# An antibody Fv against 5-hydroxyisourate hydrolase

The binder covered a surface of 5-hydroxyisourate hydrolase made of strands, their adjoining loops and a short stretch of helix. Nonpolar side chains lay there among polar groups and exposed backbone.

Target sequence: MGRLTTHVLDTAAGTPGKGMSVTLHKIVDNRRETLKTVVTNHDGRCDQPLLEGADFAVGVYELEFAAGDYFRAQGTQLPEPAFLDVVPLRFGIADVNAHYHVPLLVSPWSYSTYRGS

Starting Fv: VH: QVQLVQSGAEVKKPGSSVKVSCKASGYTSTNVIISWVRQAPGQGLEYLGYILDFIPPANYNEKFKGRVTITADKSTSTAYMELSSLRSEDTAVYYCARFDFKKKKGGPLDVWGQGTMVTVSS VL: DVVMTQSPLSLPVTLGQPASISCRSSQSLQVSPGNAYLNWFQQRPGQSPRRLIYKLSNLDSGVPDRFSGSGSGTDFTLKISRVEAEDVGVYYCMQTLSLIYTFGQGTKLEIK

Predicted starting complex, target first:
């Protein structure tokens, strides 16, 4: 059975991205339908998969990472508006039997993602 | 203890390619970035790019985009950097360096390989 | 690009005397008071670089306490309170504000 997971890694501090708000949407007819909002744990991960079981379905999804709020909470002085404030990652799930790991490597001025497993 | 062991020195002609390897020994771990940095003789350090967890895609310094390819083989914990269309200006020592997110005193470029001298001459 | 500028580029010092190396960034690296996205590296002759300091002022393991880092905003300093022969080499600052890290030009420390 497949599942959706994420992992936030703070590449500026060199630590897991603890305490970042992550919002998951499903994209239906070009509209975002919010499914949940969670906060990353001490390891920069979510305590539960973002999608699993019957909820893990073929479709287009988007993760929104509240990076600006995270860095401000760390004490980082960000410009106004912040260069990276909310980081969106839109992606597709095509295989309901696969694990989709969608991490965020993030610093105040850059981010990266990839599909892991 | 983790070591980064790089392939040996190379002498190349202009216009050719070079591929440098960097093997992580001791532990194979996730949540690790392998970065590539070069240093021309008598010059400073230039960051080329990186790869996370030995899995594509890599990310590149825009200065080198199109000529640098960073790859990896996760099964052997080995990262590779290939530089194509070599010029005399590419003569440098090429380093790999590690970024470990799990270690208390890890973080950016905390462990370095021994360096690989690449000489480009006719 | 975050541009890192070091001065001086060449620093002859007398053994036992203090040394000071400046690093300036084109963007603020400030986190909280006493913290910044700024690392320092040392490269001894014929050796690979080694990290000395991370997040502005935190010494790596095995780095003598005669080394210290300080600064705020865009202006940073590496200090050696008493230079020893083993300190010869080139020193680099590096920003971690952006994933494509950039280094200062290097400061070559020599014993005069």
């Amino acid at each position: 059975m497949g599942r959706l997971t994420t992992h936030v890694l703070d590449t500026a501090a060199g630590t897991p991205g603890k305490g970042m708000s992550v919002t998951l949407h499903k994209i239906v007819d070009n509209r975002r339908e919010t499914l949940k909002t969670v906060v990353t744990n001490h390891d920069g991960r979510c305590d539960q998969p973002l999608l699993e079981g019957a909820d893990f379905a073929v479709g287009v999804y988007e993760l929104e990472f509240a990076a600006g709020d995270y860095f401000r909470a760390q004490g980082t002085q960000l410009p106004e508006p912040a260069f990276l404030d909310v980081v969106p990652l839109r992606f597709g799930i095509a295989d309901v039997n696969a694990h989709y790991h969608v991490p965020l490597l993030v610093s105040p001025w850059s981010y990266s993602t990839y599909r892991g497993s | 203890q983790v070591q980064l062991v790089q392939s040996g020195a190379e002498v190349k002609k202009p216009g050719s390619s070079v591929k440098v390897s960097c093997k992580a020994s001791g532990y194979t771990s996730t949540n690790v970035i392998i970065s590539w940095v070069r240093q021309a003789p008598g010059q400073g350090l230039e960051y080329l790019g990186y790869i996370l967890d030995f899995i594509p895609p890599a990310n590149y310094n825009e200065k080198f985009k199109g000529r640098v390819t960073i790859t990896a083989d996760k099964s052997t914990s080995t990262a590779y950097m290939e530089l194509s269309s070599l010029r005399s200006e590419d003569t440098a020592v090429y380093y790999c360096a590690r970024f470990d997110f799990k270690k208390k005193k890890g973080g950016p470029l905390d462990v370095w390989g021994q360096g690989t001298m690449v000489t480009v001459s006719s | 690009d975050v541009v890192m500028t070091q001065s001086p580029l060449s620093l002859p010092v007398t053994l036992g005397q203090p040394a000071s190396i400046s690093c300036r960034s084109s963007q603020s690296l400030q986190v909280s008071p006493g913290n910044a996205y700024l690392n320092w590296f040392q490269q001894r002759p014929g050796q690979s670089p080694r990290r000395l300091i991370y997040k502005l002022s935190n010494l790596d393991s095995g780095v003598p306490d005669r080394f210290s880092g300080s600064g705020s905003g865009t202006d940073f300093t590496l200090k050696i309170s008493r230079v020893e022969a083993e300190d010869v080499g080139v020193y680099y600052c590096m920003q971690t504000l952006s994933l494509i890290y950039t280094f200062g030009q290097g400061t070559k420390l020599e014993i005069k």

All structures and binding effects described here were computed rather than measured. Numbering is sequential along each chain, not by an antibody scheme. A script chose the substitutions, making each on the best design so far, the incumbent.

## Light-chain S32N and S98T

The predicted effect of light-chain S32N with S98T was favorable for binding. In CDR-L3, serine 98 had only grazed target S107, W109 and S110, whereas threonine, with its extra methyl group, packed against W109. Position 32, in CDR-L1, stayed at the fringe of target Q74 and G75. The new packing offered a plausible explanation, but neither substitution was tested alone. Both were carried forward.

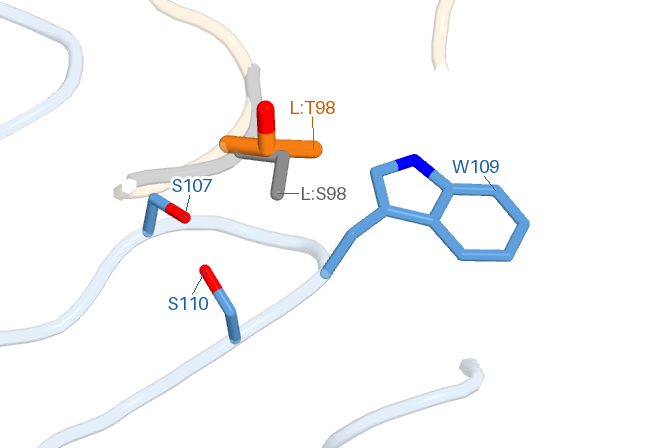
Light-chain S98T beside target S107, W109 and S110, with the old side chain gray, the new one orange and target residues blue. Only one of the repeated predictions is pictured each time, with dashes for its possible hydrogen bonds; some don't hold up in repeat predictions, and the text doesn't count them.

## Heavy-chain K102R and light-chain T98Y

With heavy-chain K102R and light-chain T98Y, predicted binding weakened. The CDR-H3 lysine had formed a salt bridge with target D43; arginine, despite its like charge, found no lasting partner. Tyrosine still lay against target W109, but light-chain Q30 and V31 lost hold of target Q77 and G75, respectively. Either substitution could have been responsible, and the incumbent stood.

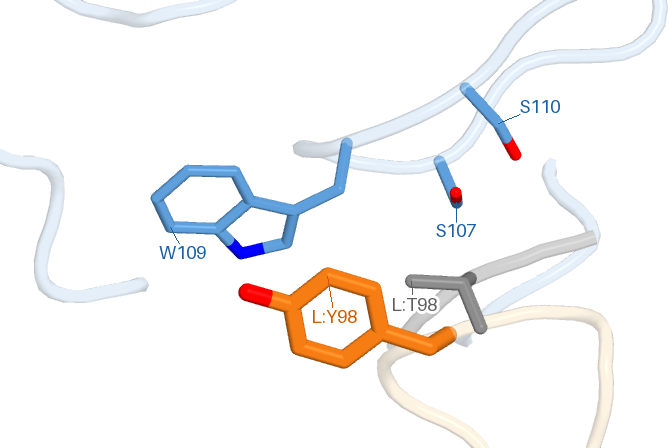
Light-chain T98Y beside target S107, W109 and S110.

## Heavy-chain L52T and light-chain L99H

The design with heavy-chain L52T and light-chain L99H was predicted to bind about as well as the incumbent. In CDR-H2, threonine kept target L105 and Y114 but no longer reached L9. In CDR-L3, leucine had rested on target L105, V106, S110 and Y111; histidine retained only S110, backbone hydrogen bond included. New contacts from light-chain S28 and V31 to target Q77 and Q74 may have offset the losses. Neither substitution was kept.

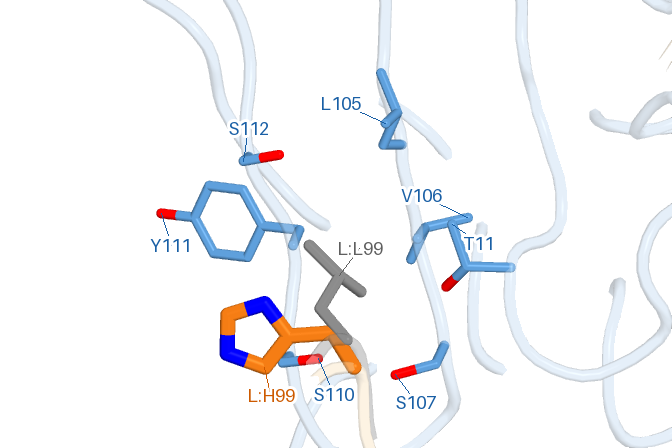
Light-chain L99H among target L105, V106, S110 and Y111.

## Heavy-chain N31H

Taken alone, heavy-chain N31H gave a design expected to bind about as tightly as the incumbent. This CDR-H1 asparagine had hydrogen-bonded to target H7. Histidine instead leaned on H7 and hydrogen-bonded to target R45, apparently an even exchange. Asparagine stayed.

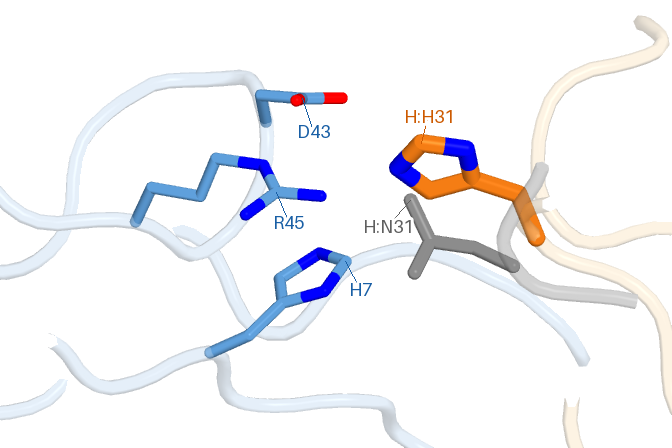
Heavy-chain N31H near target H7, D43 and R45.

## Light-chain V31I and L99T

Once light-chain V31I and L99T were made, the modelled interaction was undermined. Isoleucine extended the CDR-L1 contact from target G75 to Q74. Threonine touched and hydrogen-bonded to target S110 but gave up L105, V106 and Y111. That lost packing may have gone uncompensated here, although the pairing left the cause uncertain. The incumbent remained.

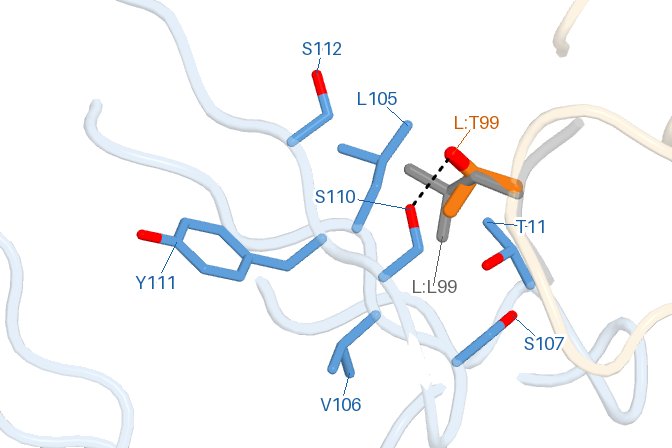
Light-chain L99T among target L105, V106, S110 and Y111.

## Heavy-chain K102E and light-chain N32Y

Carrying heavy-chain K102E and light-chain N32Y, the Fv was predicted to be a weaker binder than the incumbent. Glutamate removed the salt bridge to target D43 and brought a like charge in its place. Tyrosine, like asparagine, only skimmed target Q74 and G75. The broken bridge, shared with the arginine design, seemed the likelier cause but was not isolated. Both substitutions were dropped.

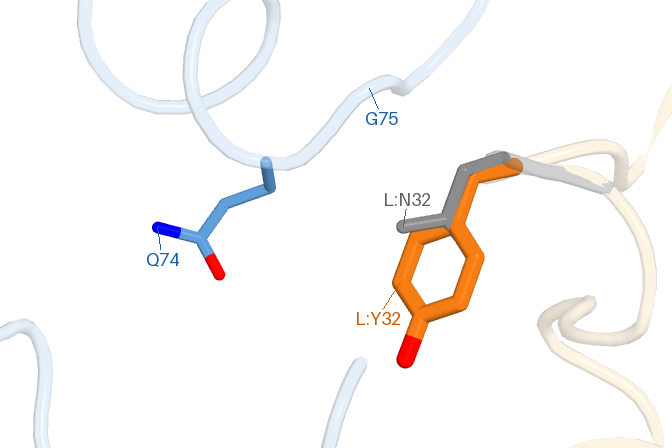
Light-chain N32Y beside target Q74 and G75.

## Heavy-chain I33F and F99T

For heavy-chain I33F with F99T, the computed effect on binding was favorable. In CDR-H1, isoleucine had scarcely reached target T11 and L105, and the larger phenylalanine settled against both. In CDR-H3, threonine surrendered the old ring's packing on target T11 and G14, merely brushing G14. An aromatic contact with T11 thus passed between loops, perhaps to a better position for covering L105. The pair entered the incumbent together, their separate contributions unknown.

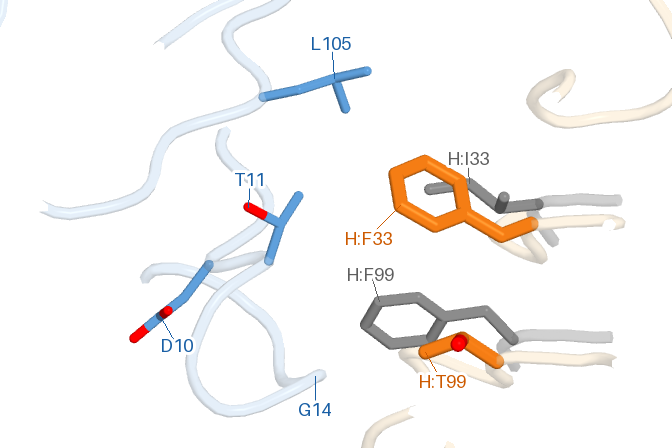
Heavy-chain I33F and F99T with target D10, T11, G14 and L105.

## Light-chain N32T

With light-chain N32T, predicted binding held steady. In the current incumbent, the asparagine's backbone hydrogen-bonded to that of target G75; threonine packed against G75 instead. Either small polar residue seemed acceptable there, and asparagine was retained.

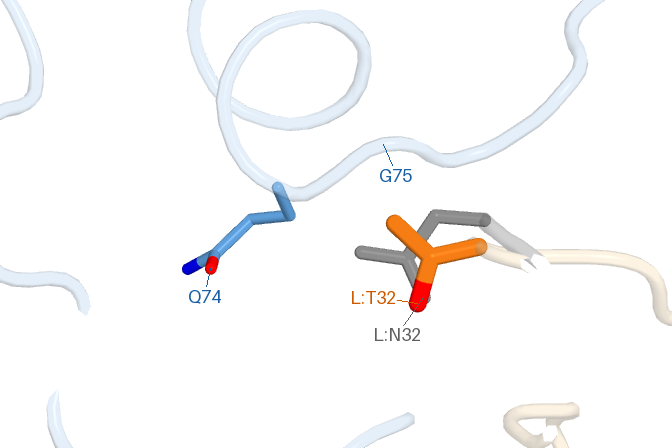
Light-chain N32T beside target Q74 and G75.

## Heavy-chain G107L and light-chain L99S

The design with heavy-chain G107L and light-chain L99S was predicted to bind far worse. Light-chain L99 had by now spread across target T11, L105 to S107 and S110 to S112. Serine hydrogen-bonded to S107 and S110 but packed only against T11, suggesting that polar bonds were a poor return for buried nonpolar surface. The new CDR-H3 leucine hardly met target G14, and replacing a flexible glycine may also have strained that loop. The incumbent stood.

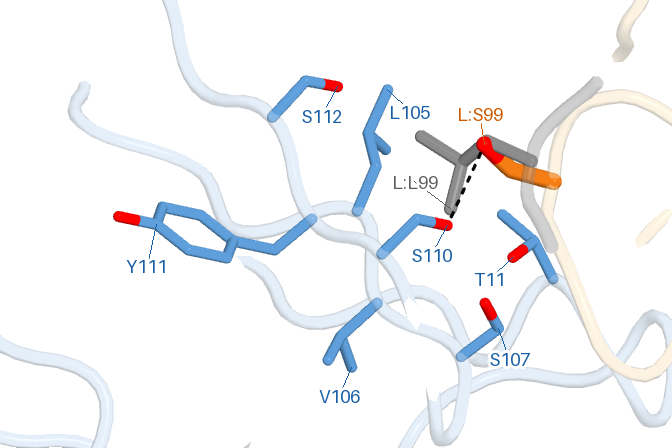
Light-chain L99S among target T11, L105, S107 and S110.

## Light-chain Y37M

On its own, light-chain Y37M gave a design expected to bind less tightly. The CDR-L1 tyrosine had lain against target A12, T76 and P108 and hydrogen-bonded to T76. Methionine, lacking both ring and hydroxyl, kept only A12, and the binder shifted. Polar contacts appeared, including a salt bridge from heavy-chain D53 to target R45, while heavy-chain packing on target T11 and L105 diminished. Tyrosine probably helped to orient the Fv, and it was kept.

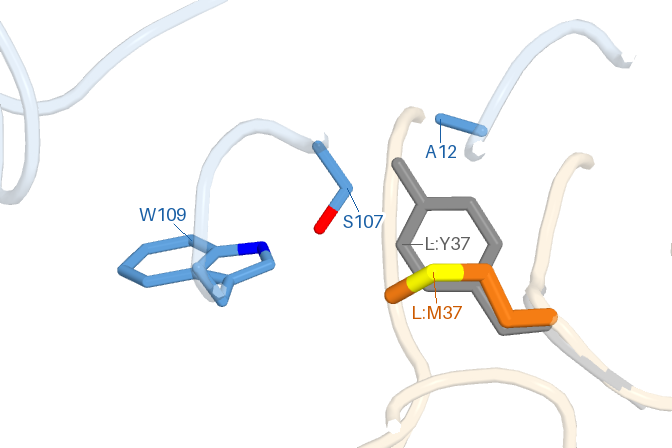
Light-chain Y37M near target A12, S107 and W109, with the old binder laid onto the new pose.

## Light-chain L99Y

Once light-chain L99Y was made, the computed interaction suffered. Tyrosine preserved the backbone hydrogen bond to target S110, but leucine's broad packing shrank to S110 alone. The long, flat side chain apparently fitted this site less well than a branched aliphatic one, even with a new hydrogen bond from heavy-chain Y50 to target S112. Leucine stayed.

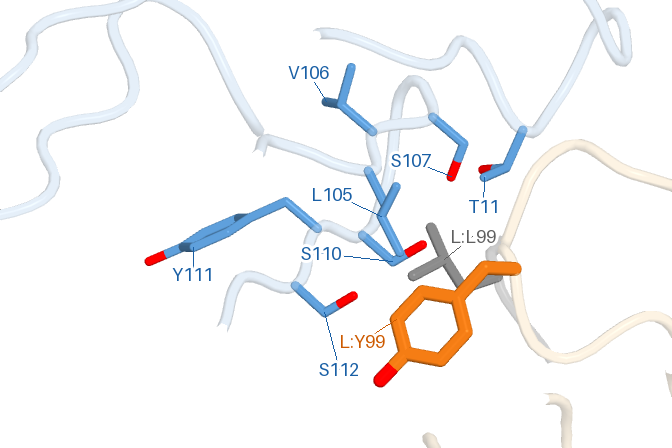
Light-chain L99Y among target T11, L105, S110 and S112.

## Light-chain L97M and L99Y

Carrying light-chain L97M and L99Y, the Fv was predicted to be a much weaker binder than the incumbent. Tyrosine again held only target S110. Methionine, also in CDR-L3, kept the packing on target P108 and W109 and the backbone bond to S107, but lost the backbone pairing with W109. The larger decline than with tyrosine alone suggested an added cost from methionine, possibly through that bond. Neither was adopted.

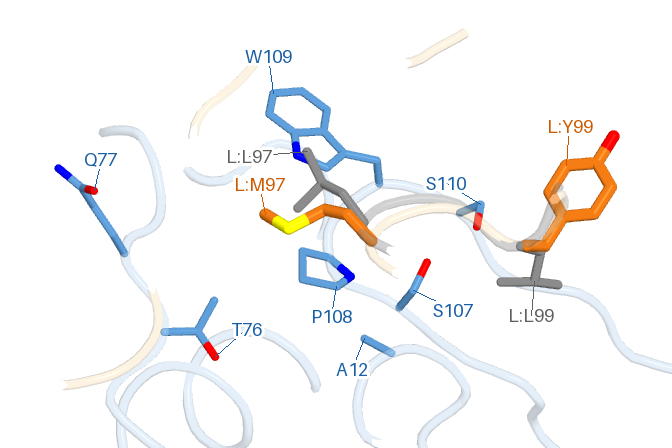
Light-chain L97M and L99Y with target S107, P108, W109 and S110.

## Heavy-chain N31D

The predicted effect of heavy-chain N31D was favorable for binding. In this incumbent, asparagine hydrogen-bonded to target R45; aspartate, similar in shape but negatively charged, made a salt bridge with it. Heavy-chain N59 also regained a hydrogen bond to target S112, while light-chain K55 left target A13. Charge was the likely advantage, since histidine had earlier reached R45 without benefit. This design became the incumbent.

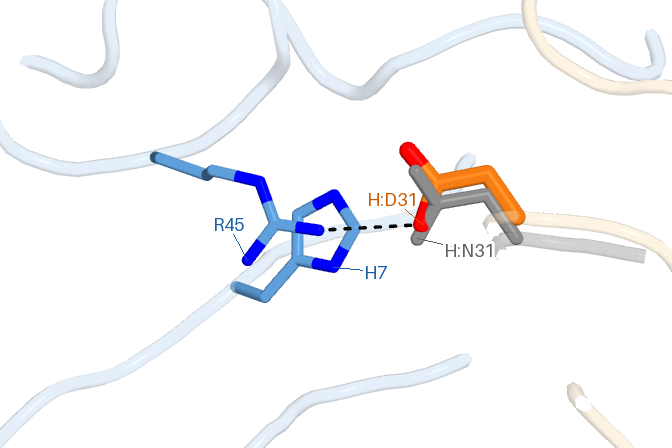
Heavy-chain N31D near target H7 and R45.

## Light-chain V31D and L97I

With light-chain V31D and L97I, modelled binding weakened. Aspartate traded valine's packing on target G75 and T76 for hydrogen bonds to T76, which may not have repaid the cost of stripping water from a charge. Isoleucine reproduced leucine's contacts with target S107, P108 and W109, although light-chain Y37 slipped off P108. The effects could not be separated, and the incumbent remained.

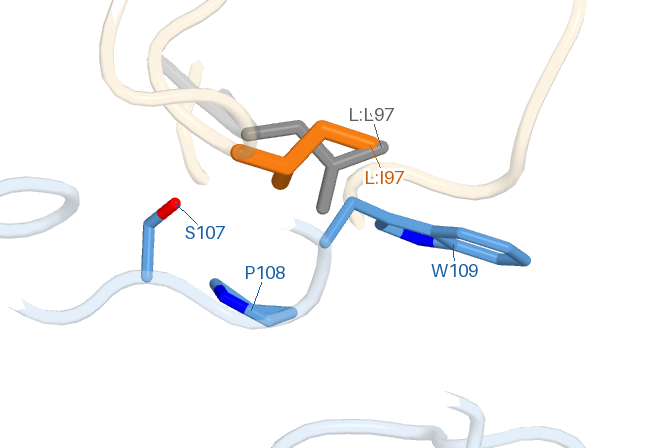
Light-chain L97I beside target S107, P108 and W109.

## The resulting design

The best design carried heavy-chain N31D, I33F and F99T with light-chain S32N and S98T. It was predicted to bind far better than the starting Fv, through a confidently modelled interface.

Final Fv: VH: QVQLVQSGAEVKKPGSSVKVSCKASGYTSTDVFISWVRQAPGQGLEYLGYILDFIPPANYNEKFKGRVTITADKSTSTAYMELSSLRSEDTAVYYCARTDFKKKKGGPLDVWGQGTMVTVSS VL: DVVMTQSPLSLPVTLGQPASISCRSSQSLQVNPGNAYLNWFQQRPGQSPRRLIYKLSNLDSGVPDRFSGSGSGTDFTLKISRVEAEDVGVYYCMQTLTLIYTFGQGTKLEIK

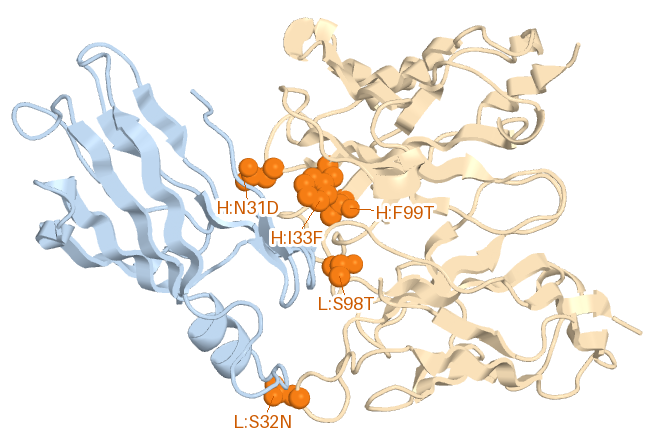
The whole final complex, with the target pale blue, the binder pale orange and side chains that differ from the start as orange spheres.

In the light chain, the predictions favored leucine at 99, spanning target T11 and the strands around L105 and S110, and tyrosine at 37, linking target A12, T76 and P108. Light-chain L97 supplied packing and backbone bonds along target S107 to W109, and valine at 31 covered target G75 and T76. Small polar residues served at light-chain 32 and 98.

In the heavy chain, they favored aspartate at 31, facing target R45, and phenylalanine at 33, paired with threonine at 99. Heavy-chain F101, never varied, covered target L9, T11, G14 and T15.

They disfavored methionine at light-chain 37 and tyrosine at light-chain 99, especially alongside light-chain L97M. Less certainly, because the substitutions came in pairs, they argued against serine or threonine at light-chain 99, aspartate at light-chain 31 and replacement of heavy-chain K102. Overall, the predictions favored preserving close nonpolar packing over trading it for additional hydrogen bonds.